# Designing an antibody Fv against a bacterial PC4 domain protein

The target is a transcriptional coactivator p15 (PC4) C-terminal domain-containing protein from Burkholderiaceae.

Target sequence: MEVLARVRKNDSAEIRITREIYMGRPVINIRLWCLPDGGGEMVPSRKGLTFDAGKWPELLEQLTHR

Starting Fv, with each chain numbered sequentially: VH: QVQLVQSGAEVKKPGASVKVSCKASGYTFTESWMHWVRQAPGQGLEWMGTISANEGYTNYAQKFQGRVSMTRDTSTSTVYMELSSLRYEDTAVYYCAREPPLIIGGIIFEGLGYLDYWGQGTLVTVSS VL: QSVLTQPASVSGSPGQSITISCTGTSSDVEYLELVSWYQQHPGKAPKLMIYEVSKRPSGVSSRFSGSKSGNTASLTISGLQAEDEADYYCFSEESDLTDVFGGGTKLTVL

Co-folded model of the target and the binder:
């Protein structure tokens, strides 16, 4: 797993963009990570989406050329 | 057809642990989250936690934090819930239930917040 | 105790409409944004009746409808039938990491 970006939502939550392996295929995951009650390390929530990593370069190019 | 088939009833003593299995079929196991819900006799439904089938990420209800462990085996499409340090009040029917994804154009959206298919339930009795 | 409050019981006669409420605690809570409703007959697993506030899964009668107003979600059953006698639960997000069921409502068809 490679973390590509982190964006703070608040003191207990952040959005992470990661490159992961999903059933042997590279994917991009965008997901809310939250600090559980009682503290500790942030954990992933169910709030997320996943898509083929092959689409990431195209997406990134469009975002940077807005 | 989506099916969730759970392991059989168990009788345990106080202080022991129980591990309930939930075998999934009829859908792509790794695209969904699986929830565990219990129901004590004569009582309502109680949410225990959830696990992502692909990554094994877990979120637990605060009440069970430290006593519950959820795992999965992607090779058998099976989810497990283990509850330790059993007490009499843990006597209940334990259900697994699927939270489906929404898949649009190859994008898997998660966190839809509903449980569309349920296992048959597993009675766990904690008795001396 | 559940943060989602339901009446303990409701009753109606065949052919009538009834409504079961599910009220979350106030404040800036996203409870009920994706509320779902489950029917449970004795000895059986729960069955999804309504999701995303008001959507019906395939195979669920159009007599079942859902709505939300403010901090209260409602399940309405029209044309009440004997087989509708069951327990009903609302379900929603409690936090970004956790979910919760309402306490449940026993529907009696008189």
């Amino acid at each position: 797993m490679e973390v590509l970006a982190r964006v703070r939502k608040n003191d207990s939550a952040e959005i992470r963009i990661t490159r992961e392996i999903y059933m042997g295929r590279p994917v991009i995951n965008i997901r809310l990570w939250c600090l559980p009650d009682g503290g500790g390390e942030m954990v992933p929530s169910r709030k997320g989406l996943t898509f083929d990593a092959g689409k990431w370069p195209e997406l990134l190019e469009q975002l940077t050329h807005r | 057809q989506v099916q969730l088939v759970q392991s059989g009833a168990e009788v345990k003593k106080p202080g022991a642990s129980v591990k309930v299995s939930c075998k999934a079929s009829g859908y792509t196991f790794t695209e969904s989250w699986m929830h565990w819900v219990r129901q004590a006799p004569g009582q309502g439904l109680e949410w225990m936690g959830t696990i992502s089938a692909n990554e094994g990420y877990t979120n637990y209800a605060q009440k069970f934090q430290g006593r519950v462990s959820m795992t999965r085996d992607t090779s058998t499409s099976t989810v497990y819930m283990e509850l330790s340090s059993l007490r009499y009040e843990d006597t209940a029917v334990y259900y697994c239930a699927r939270e489906p994804p929404l898949i649009i154009g190859g994008i898997i959206f998660e966190g839809l917040g509903y449980l569309d298919y349920w296992g048959q339930g597993t009675l766990v009795t904690v008795s001396s | 105790q559940s943060v989602l409050t339901q009446p303990a019981s409701v009753s109606g006669s065949p052919g009538q409409s009834i409504t079961i409420s599910c009220t979350g605690t106030s404040s800036d809570v996203e409870y009920l944004e994706l509320v779902s409703w489950y029917q449970q007959h004795p000895g059986k697993a729960p069955k999804l009746m309504i999701y995303e506030v008001s959507k019906r899964p395939s195979g669920v009668s159009s007599r079942f409808s859902g709505s939300k107003s403010g901090n209260t979600a409602s399940l309405t059953i029209s044309g009440l039938q004997a087989e509708d006698e069951a327990d009903y639960y609302c379900f929603s997000e409690e936090s970004d990491l956790t979910d919760v069921f309402g306490g449940g409502t026993k529907l009696t068809v008189l």

All structures and binding changes described here are computed predictions that have not been checked by experiment.

Trial 1. Heavy-chain E55R is paired with light-chain Y31H. E55, in CDR-H2, sits close to the like charge of target E20, while Y31, in CDR-L1, has no lasting contact with the target. The pair is predicted to boost binding and becomes the baseline. R55 forms a salt bridge with target E20, and H31 stays out of contact. Turning a repulsion into an attraction is the likely explanation, although the two substitutions are not tested separately.

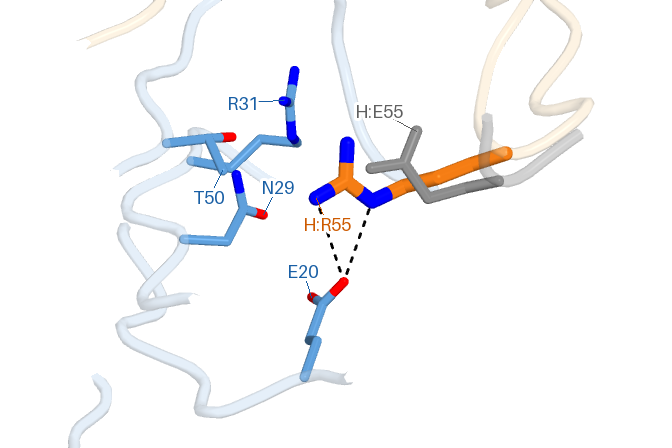
Heavy-chain E55R near target E20, N29, R31 and T50, with the old side chain in gray, the new one in orange and target residues in blue. These views use one predicted model apiece and draw its polar contacts as dashes; the text counts only contacts that most of the models share.

Trial 2. Heavy-chain N54Y changes the neighboring CDR-H2 residue, an asparagine resting against target Y22. The modelled interaction gets stronger, and the substitution is kept. Y54 lies against both Y22 and M23 of the target and hydrogen-bonds to the M23 backbone. Heavy-chain R55 also gains a hydrogen bond to target T50, and heavy-chain Y57 reaches target R31, though heavy-chain H35 loses touch with target R46. Tyrosine probably suits this spot because its ring covers more nonpolar surface while its hydroxyl can still hydrogen-bond.

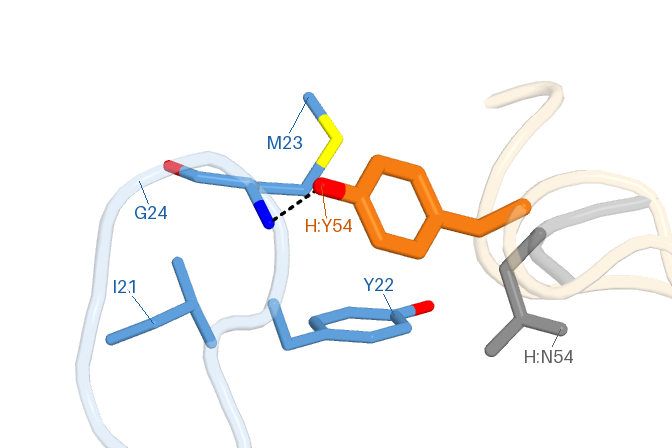
Heavy-chain N54Y beside target I21, Y22, M23 and G24.

Trial 3. Heavy-chain E110D comes with light-chain D96E and T98R. E110, in CDR-H3, makes a salt bridge with target R31 and a backbone hydrogen bond with target G48. In CDR-L3, D96 pairs with target K9 and K47 and leans on L32 and C34, while T98 only grazes target R46. This variant underperforms in silico and is dropped. Both acids keep their partners and R98 adds a salt bridge to target D37, but light-chain L97 loses a backbone hydrogen bond to target R46. The altered side-chain lengths may fit less comfortably, though the contacts give no clear explanation.

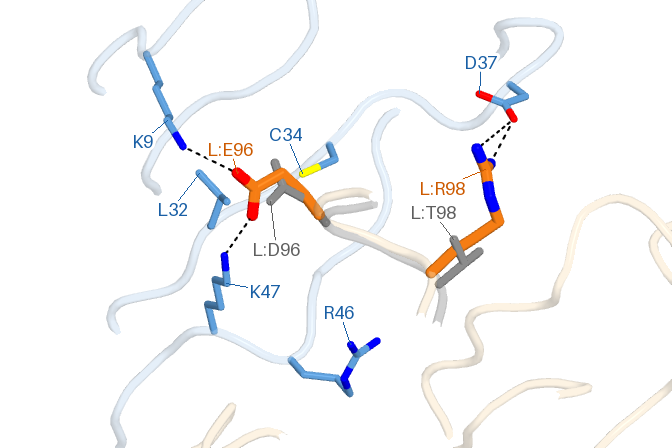
Light-chain D96E and T98R with target K9, L32, C34, D37, R46 and K47.

Trial 4. Heavy-chain E110H alone replaces the glutamate that pairs with target R31. The modelled interface deteriorates sharply, so the baseline stands. H110 keeps the backbone bond to target G48 but offers R31 only a hydrogen bond. Heavy-chain R55 also loses its contacts with target Y22 and T50. A mostly neutral histidine is probably a poor replacement for a negative charge facing this arginine.

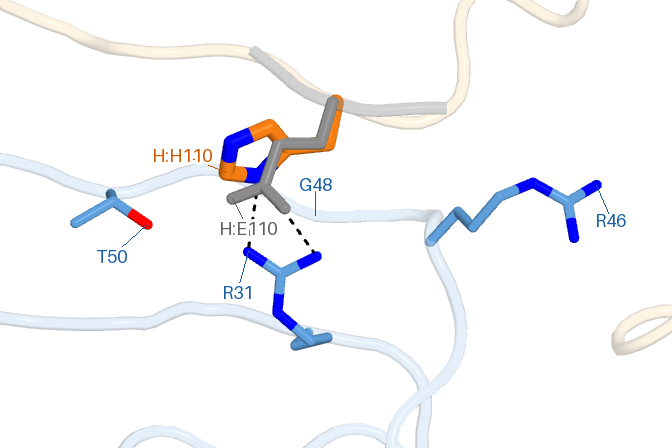
Heavy-chain E110H among target R31, R46, G48 and T50.

Trial 5. Heavy-chain I103V joins light-chain S95N and D99T. Neither I103 in CDR-H3 nor S95 in CDR-L3 touches the target consistently, but D99 forms a salt bridge with target R46. The combination outperforms the baseline in silico, and all three substitutions carry forward. V103 makes no stable contact, N95 brushes target D37, and T99 only skims R46. Light-chain E93 now forms a salt bridge with R46, and heavy-chain E99 packs against it as well as pairing with its charge. The arginine may already have enough acidic partners without light-chain D99, but no single substitution can take the credit.

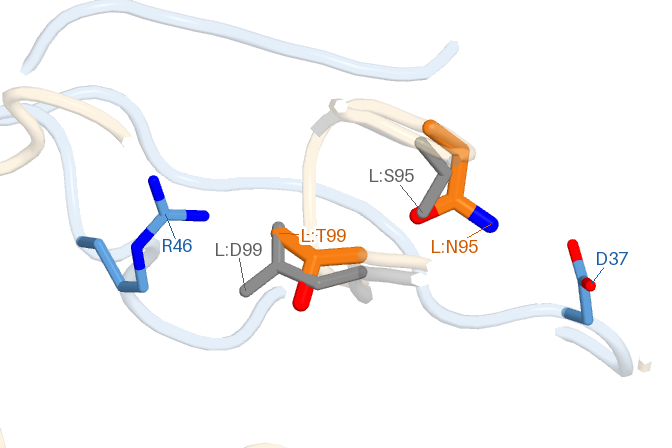
Light-chain D99T and S95N near target D37 and R46.

Trial 6. Heavy-chain R55S shortens the arginine that pairs with target E20, lies against Y22 and hydrogen-bonds to T50, close to the like charge of target R31. The substitution is predicted to diminish binding and is not kept. S55 has no steady hold on the target, and heavy-chain Y54 loses its contacts with target M23. Arginine's reach and charge appear to be worth more than any repulsion from R31, and it may also help position its neighbor.

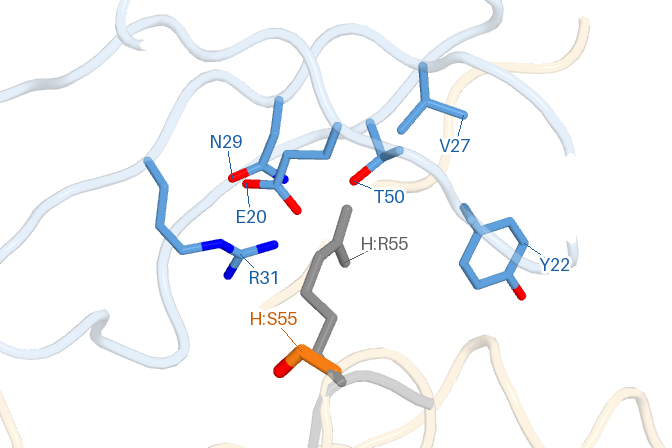
Heavy-chain R55S with target E20, Y22, V27, N29, R31 and T50.

Trial 7. Heavy-chain Y57N, G106R and F109Y are made together. Y57, in CDR-H2, rests on target R31 and P44. In CDR-H3, G106 lightly touches target T50 and F51, and F109 sits against target L49. The modelled interaction gets much weaker, and the set is discarded. N57 stays on P44 and hydrogen-bonds to its backbone but no longer reaches R31. R106 finds a salt bridge with target D52, and Y109 remains on L49. Heavy-chain T30 and Y54 both lose target M23. The new polar bonds may not repay the lost packing, though the cost cannot be assigned to one position.

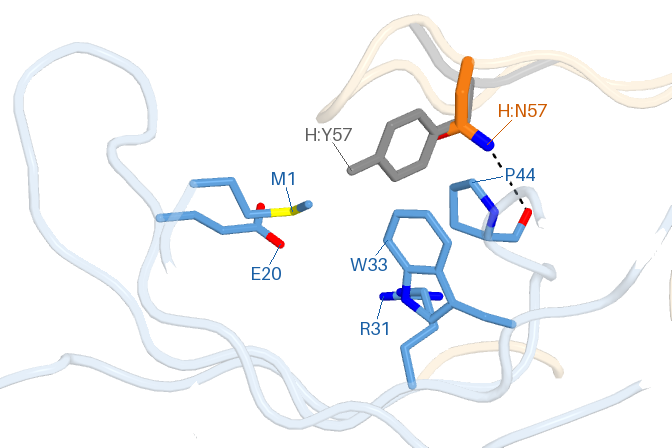
Heavy-chain Y57N with target M1, E20, R31, W33 and P44.

Trial 8. Heavy-chain Y54H and Y57F accompany light-chain L97K. Y54 covers target Y22 and M23, Y57 touches target R31 and P44, and L97, in CDR-L3, nestles among target C34, P36, V43 and S45. The variant falls far below the baseline in silico and is set aside. H54 retains only Y22, and F57 only P44. K97 hydrogen-bonds to the backbone of target L35 and pairs with D37, but of its old packing partners it keeps only C34. Reduced packing at all three sites is a plausible cause.

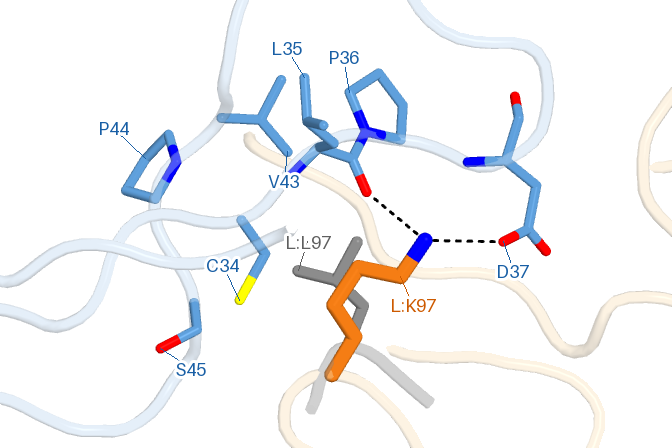
Light-chain L97K beside target C34, L35, P36, D37, V43, P44 and S45.

Trial 9. Heavy-chain N59R and I108S are combined with light-chain L97R. N59, in CDR-H2, hydrogen-bonds to the backbone of target P44. I108, in CDR-H3, bonds backbone to backbone with target T50, and L97 occupies the largely nonpolar patch around target P36 and V43. Predicted binding drops steeply, and the baseline is unchanged. The variant has no reliably modelled position on the target, so its contacts cannot be read. A charged residue at light-chain 97 is a suspect, as in trial 8, but either heavy-chain substitution could be responsible.

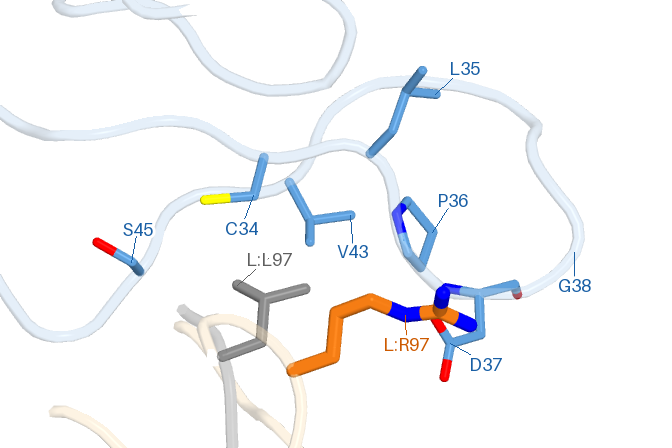
Light-chain L97R, laid onto the earlier design's pose, with target C34, L35, P36, D37, G38, V43 and S45.

Trial 10. Heavy-chain E99L and I108L both alter CDR-H3. E99 packs against target R46 and forms a salt bridge with it, while I108 makes its backbone bond to target T50. The modelled interface deteriorates substantially, and neither substitution is retained. L108 preserves the backbone bond, whereas L99 hardly touches R46. Taking a charge partner from that arginine is the likelier cause, although the change in shape at 108 may contribute.

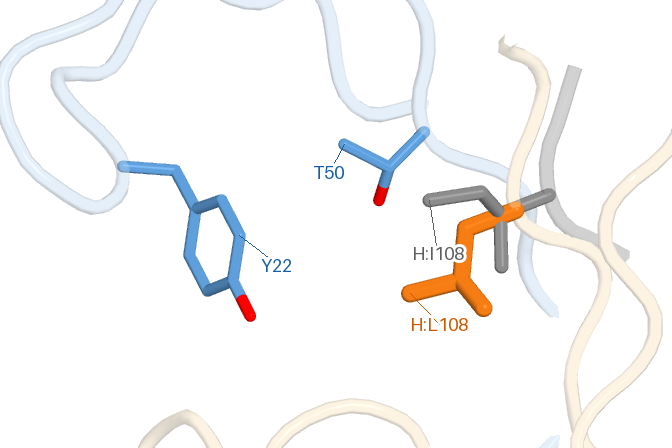
Heavy-chain I108L near target Y22 and T50.

Trial 11. Heavy-chain Y54N and R55K restore the original asparagine and swap one basic residue for another. In the baseline, Y54 engages target Y22 and M23, and R55 engages target E20, Y22 and T50. The pair is predicted to diminish binding and is dropped. N54 touches only Y22. K55 keeps the E20 salt bridge and adds a hydrogen bond to the backbone of target I21, but gives up Y22 and T50. Reversing trial 2 could account for the decline, so lysine's own effect remains uncertain.

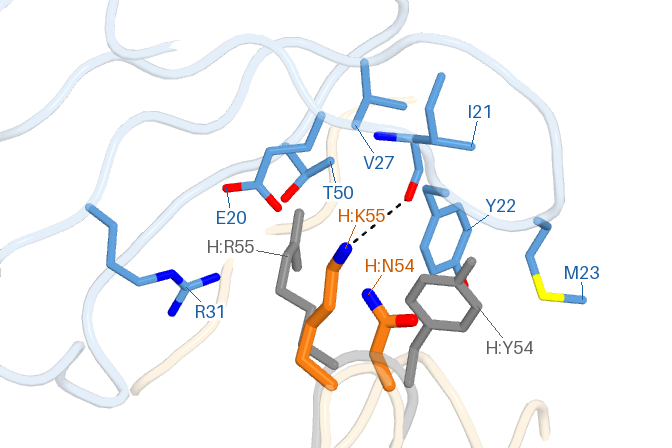
Heavy-chain R55K and Y54N with target E20, I21, Y22, M23, V27, R31 and T50.

Trial 12. Heavy-chain I108L and G111P change two CDR-H3 residues that bond through their backbones, to target T50 and R46 respectively. The modelled interaction becomes far weaker, leaving the baseline in place. L108 again keeps its bond. P111 presses against R46 but loses the hydrogen bond, consistent with proline having no backbone NH to donate. Despite some new packing on target D37 and K47, the salt bridges from heavy-chain E110 to target R31 and from light-chain E93 to R46 disappear. Proline probably distorts the loop, but I108L appears in two poorly performing variants and cannot be cleared.

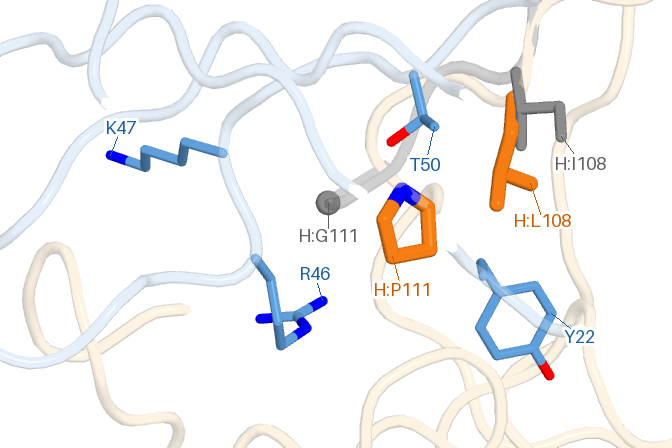
Heavy-chain I108L and G111P with target Y22, R46, K47 and T50.

Trial 13. Heavy-chain T30I and E99K come with light-chain D96N. T30, in CDR-H1, touches target M23 and makes a backbone hydrogen bond to Y22. E99 pairs with target R46, and D96 with target K9 and K47. The variant underperforms badly in silico and is discarded. Its placement on the target is too uncertain for contacts to be assigned. Reversing one negative charge and neutralizing another would be expected to hurt against these basic residues, though the individual effects are unknown.

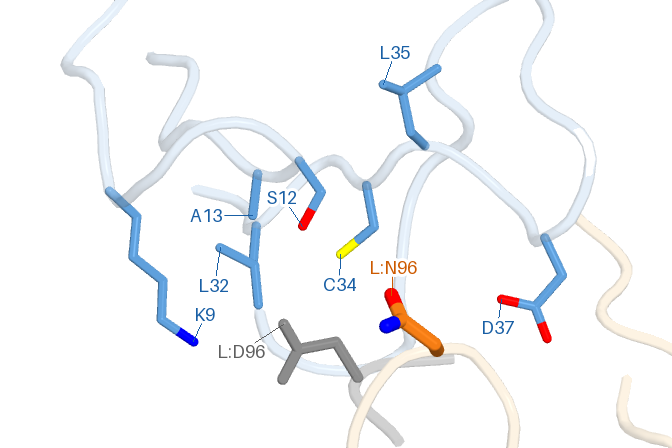
Light-chain D96N, laid onto the earlier design's pose, with target K9, S12, A13, L32, C34, L35 and D37.

Trial 14. Heavy-chain E110N puts a neutral amide in place of the acid paired with target R31. This is predicted to diminish binding greatly, so E110 stays. N110 holds the backbone bond to target G48 but loses the salt bridge, and heavy-chain R55 loses its hydrogen bond to target T50. With histidine giving a similar result, the negative charge appears to be what matters. Aspartate preserved the salt bridge in trial 3, where the decline was milder and other substitutions were present.

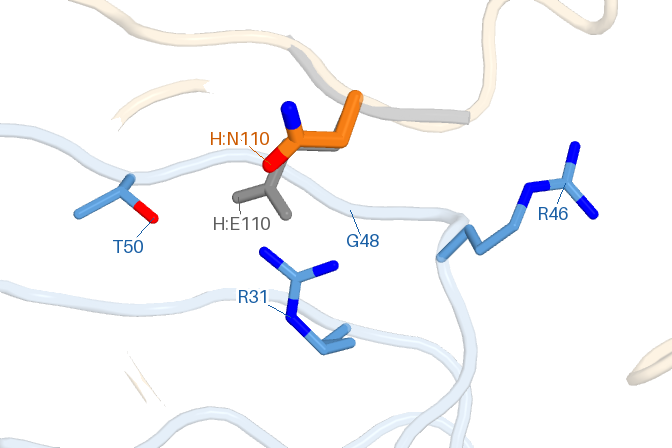
Heavy-chain E110N among target R31, R46, G48 and T50.

Trial 15. Heavy-chain F109I replaces the aromatic ring lying on target L49 with a branched aliphatic side chain. Predicted binding is essentially unchanged, and the baseline keeps F109. I109 packs against the same leucine, suggesting that this contact needs nonpolar bulk but not necessarily a ring.

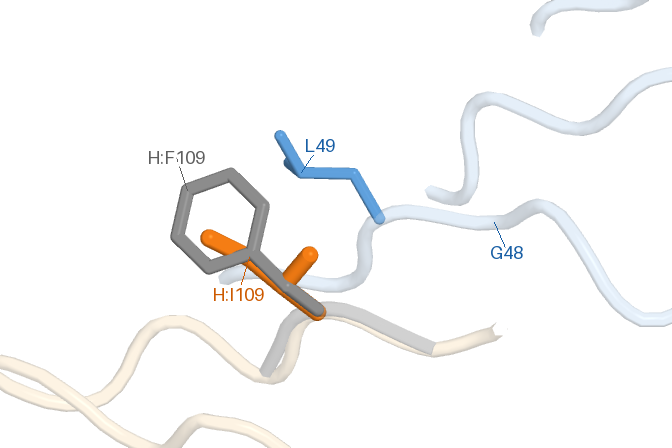
Heavy-chain F109I next to target G48 and L49.

The best design overall is the baseline reached in trial 5, which far outperforms the starting Fv in silico and has a confidently modelled interface. It carries heavy-chain N54Y, E55R and I103V, along with light-chain Y31H, S95N and D99T.

Final sequence: VH: QVQLVQSGAEVKKPGASVKVSCKASGYTFTESWMHWVRQAPGQGLEWMGTISAYRGYTNYAQKFQGRVSMTRDTSTSTVYMELSSLRYEDTAVYYCAREPPLVIGGIIFEGLGYLDYWGQGTLVTVSS VL: QSVLTQPASVSGSPGQSITISCTGTSSDVEHLELVSWYQQHPGKAPKLMIYEVSKRPSGVSSRFSGSKSGNTASLTISGLQAEDEADYYCFSEENDLTTVFGGGTKLTVL

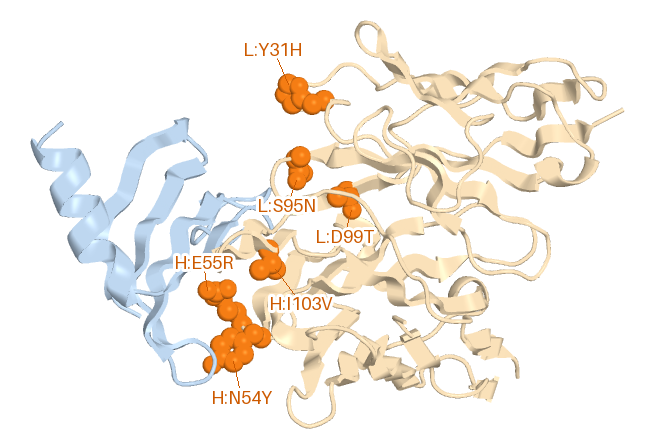
The whole final complex, with the target in pale blue, the binder in pale orange and side chains that differ from the start as orange spheres.

Against this target, the predictions favor acids placed opposite its basic residues. The clearest case is glutamate at heavy-chain 110, facing target R31. Heavy-chain E99 facing R46, light-chain E93 facing R46 and K47, and light-chain D96 facing K9 and K47 fit the same pattern, though none is tested alone. Not every acid is needed, since light-chain 99 accepts threonine in the best design.

At the target's E20 to M23 stretch, the models favor arginine at heavy-chain 55 to meet E20 and tyrosine at heavy-chain 54 to cover Y22 and M23. Nonpolar side chains suit the other packing sites: phenylalanine or isoleucine at heavy-chain 109 against target L49, and probably leucine at light-chain 97 against target C34, P36 and V43. Heavy-chain Y57 also looks worth keeping, as do the backbone bonds from heavy-chain 108, 110 and 111 to target T50, G48 and R46.

The predictions argue against neutralizing heavy-chain 110 or shortening heavy-chain 55 to serine. With less certainty, they also disfavor removing the acid at heavy-chain 99, placing proline at heavy-chain 111, or putting a positive charge at light-chain 97. A new salt bridge is not enough by itself, as the variants that reach target D37 or D52 this way all underperform in silico.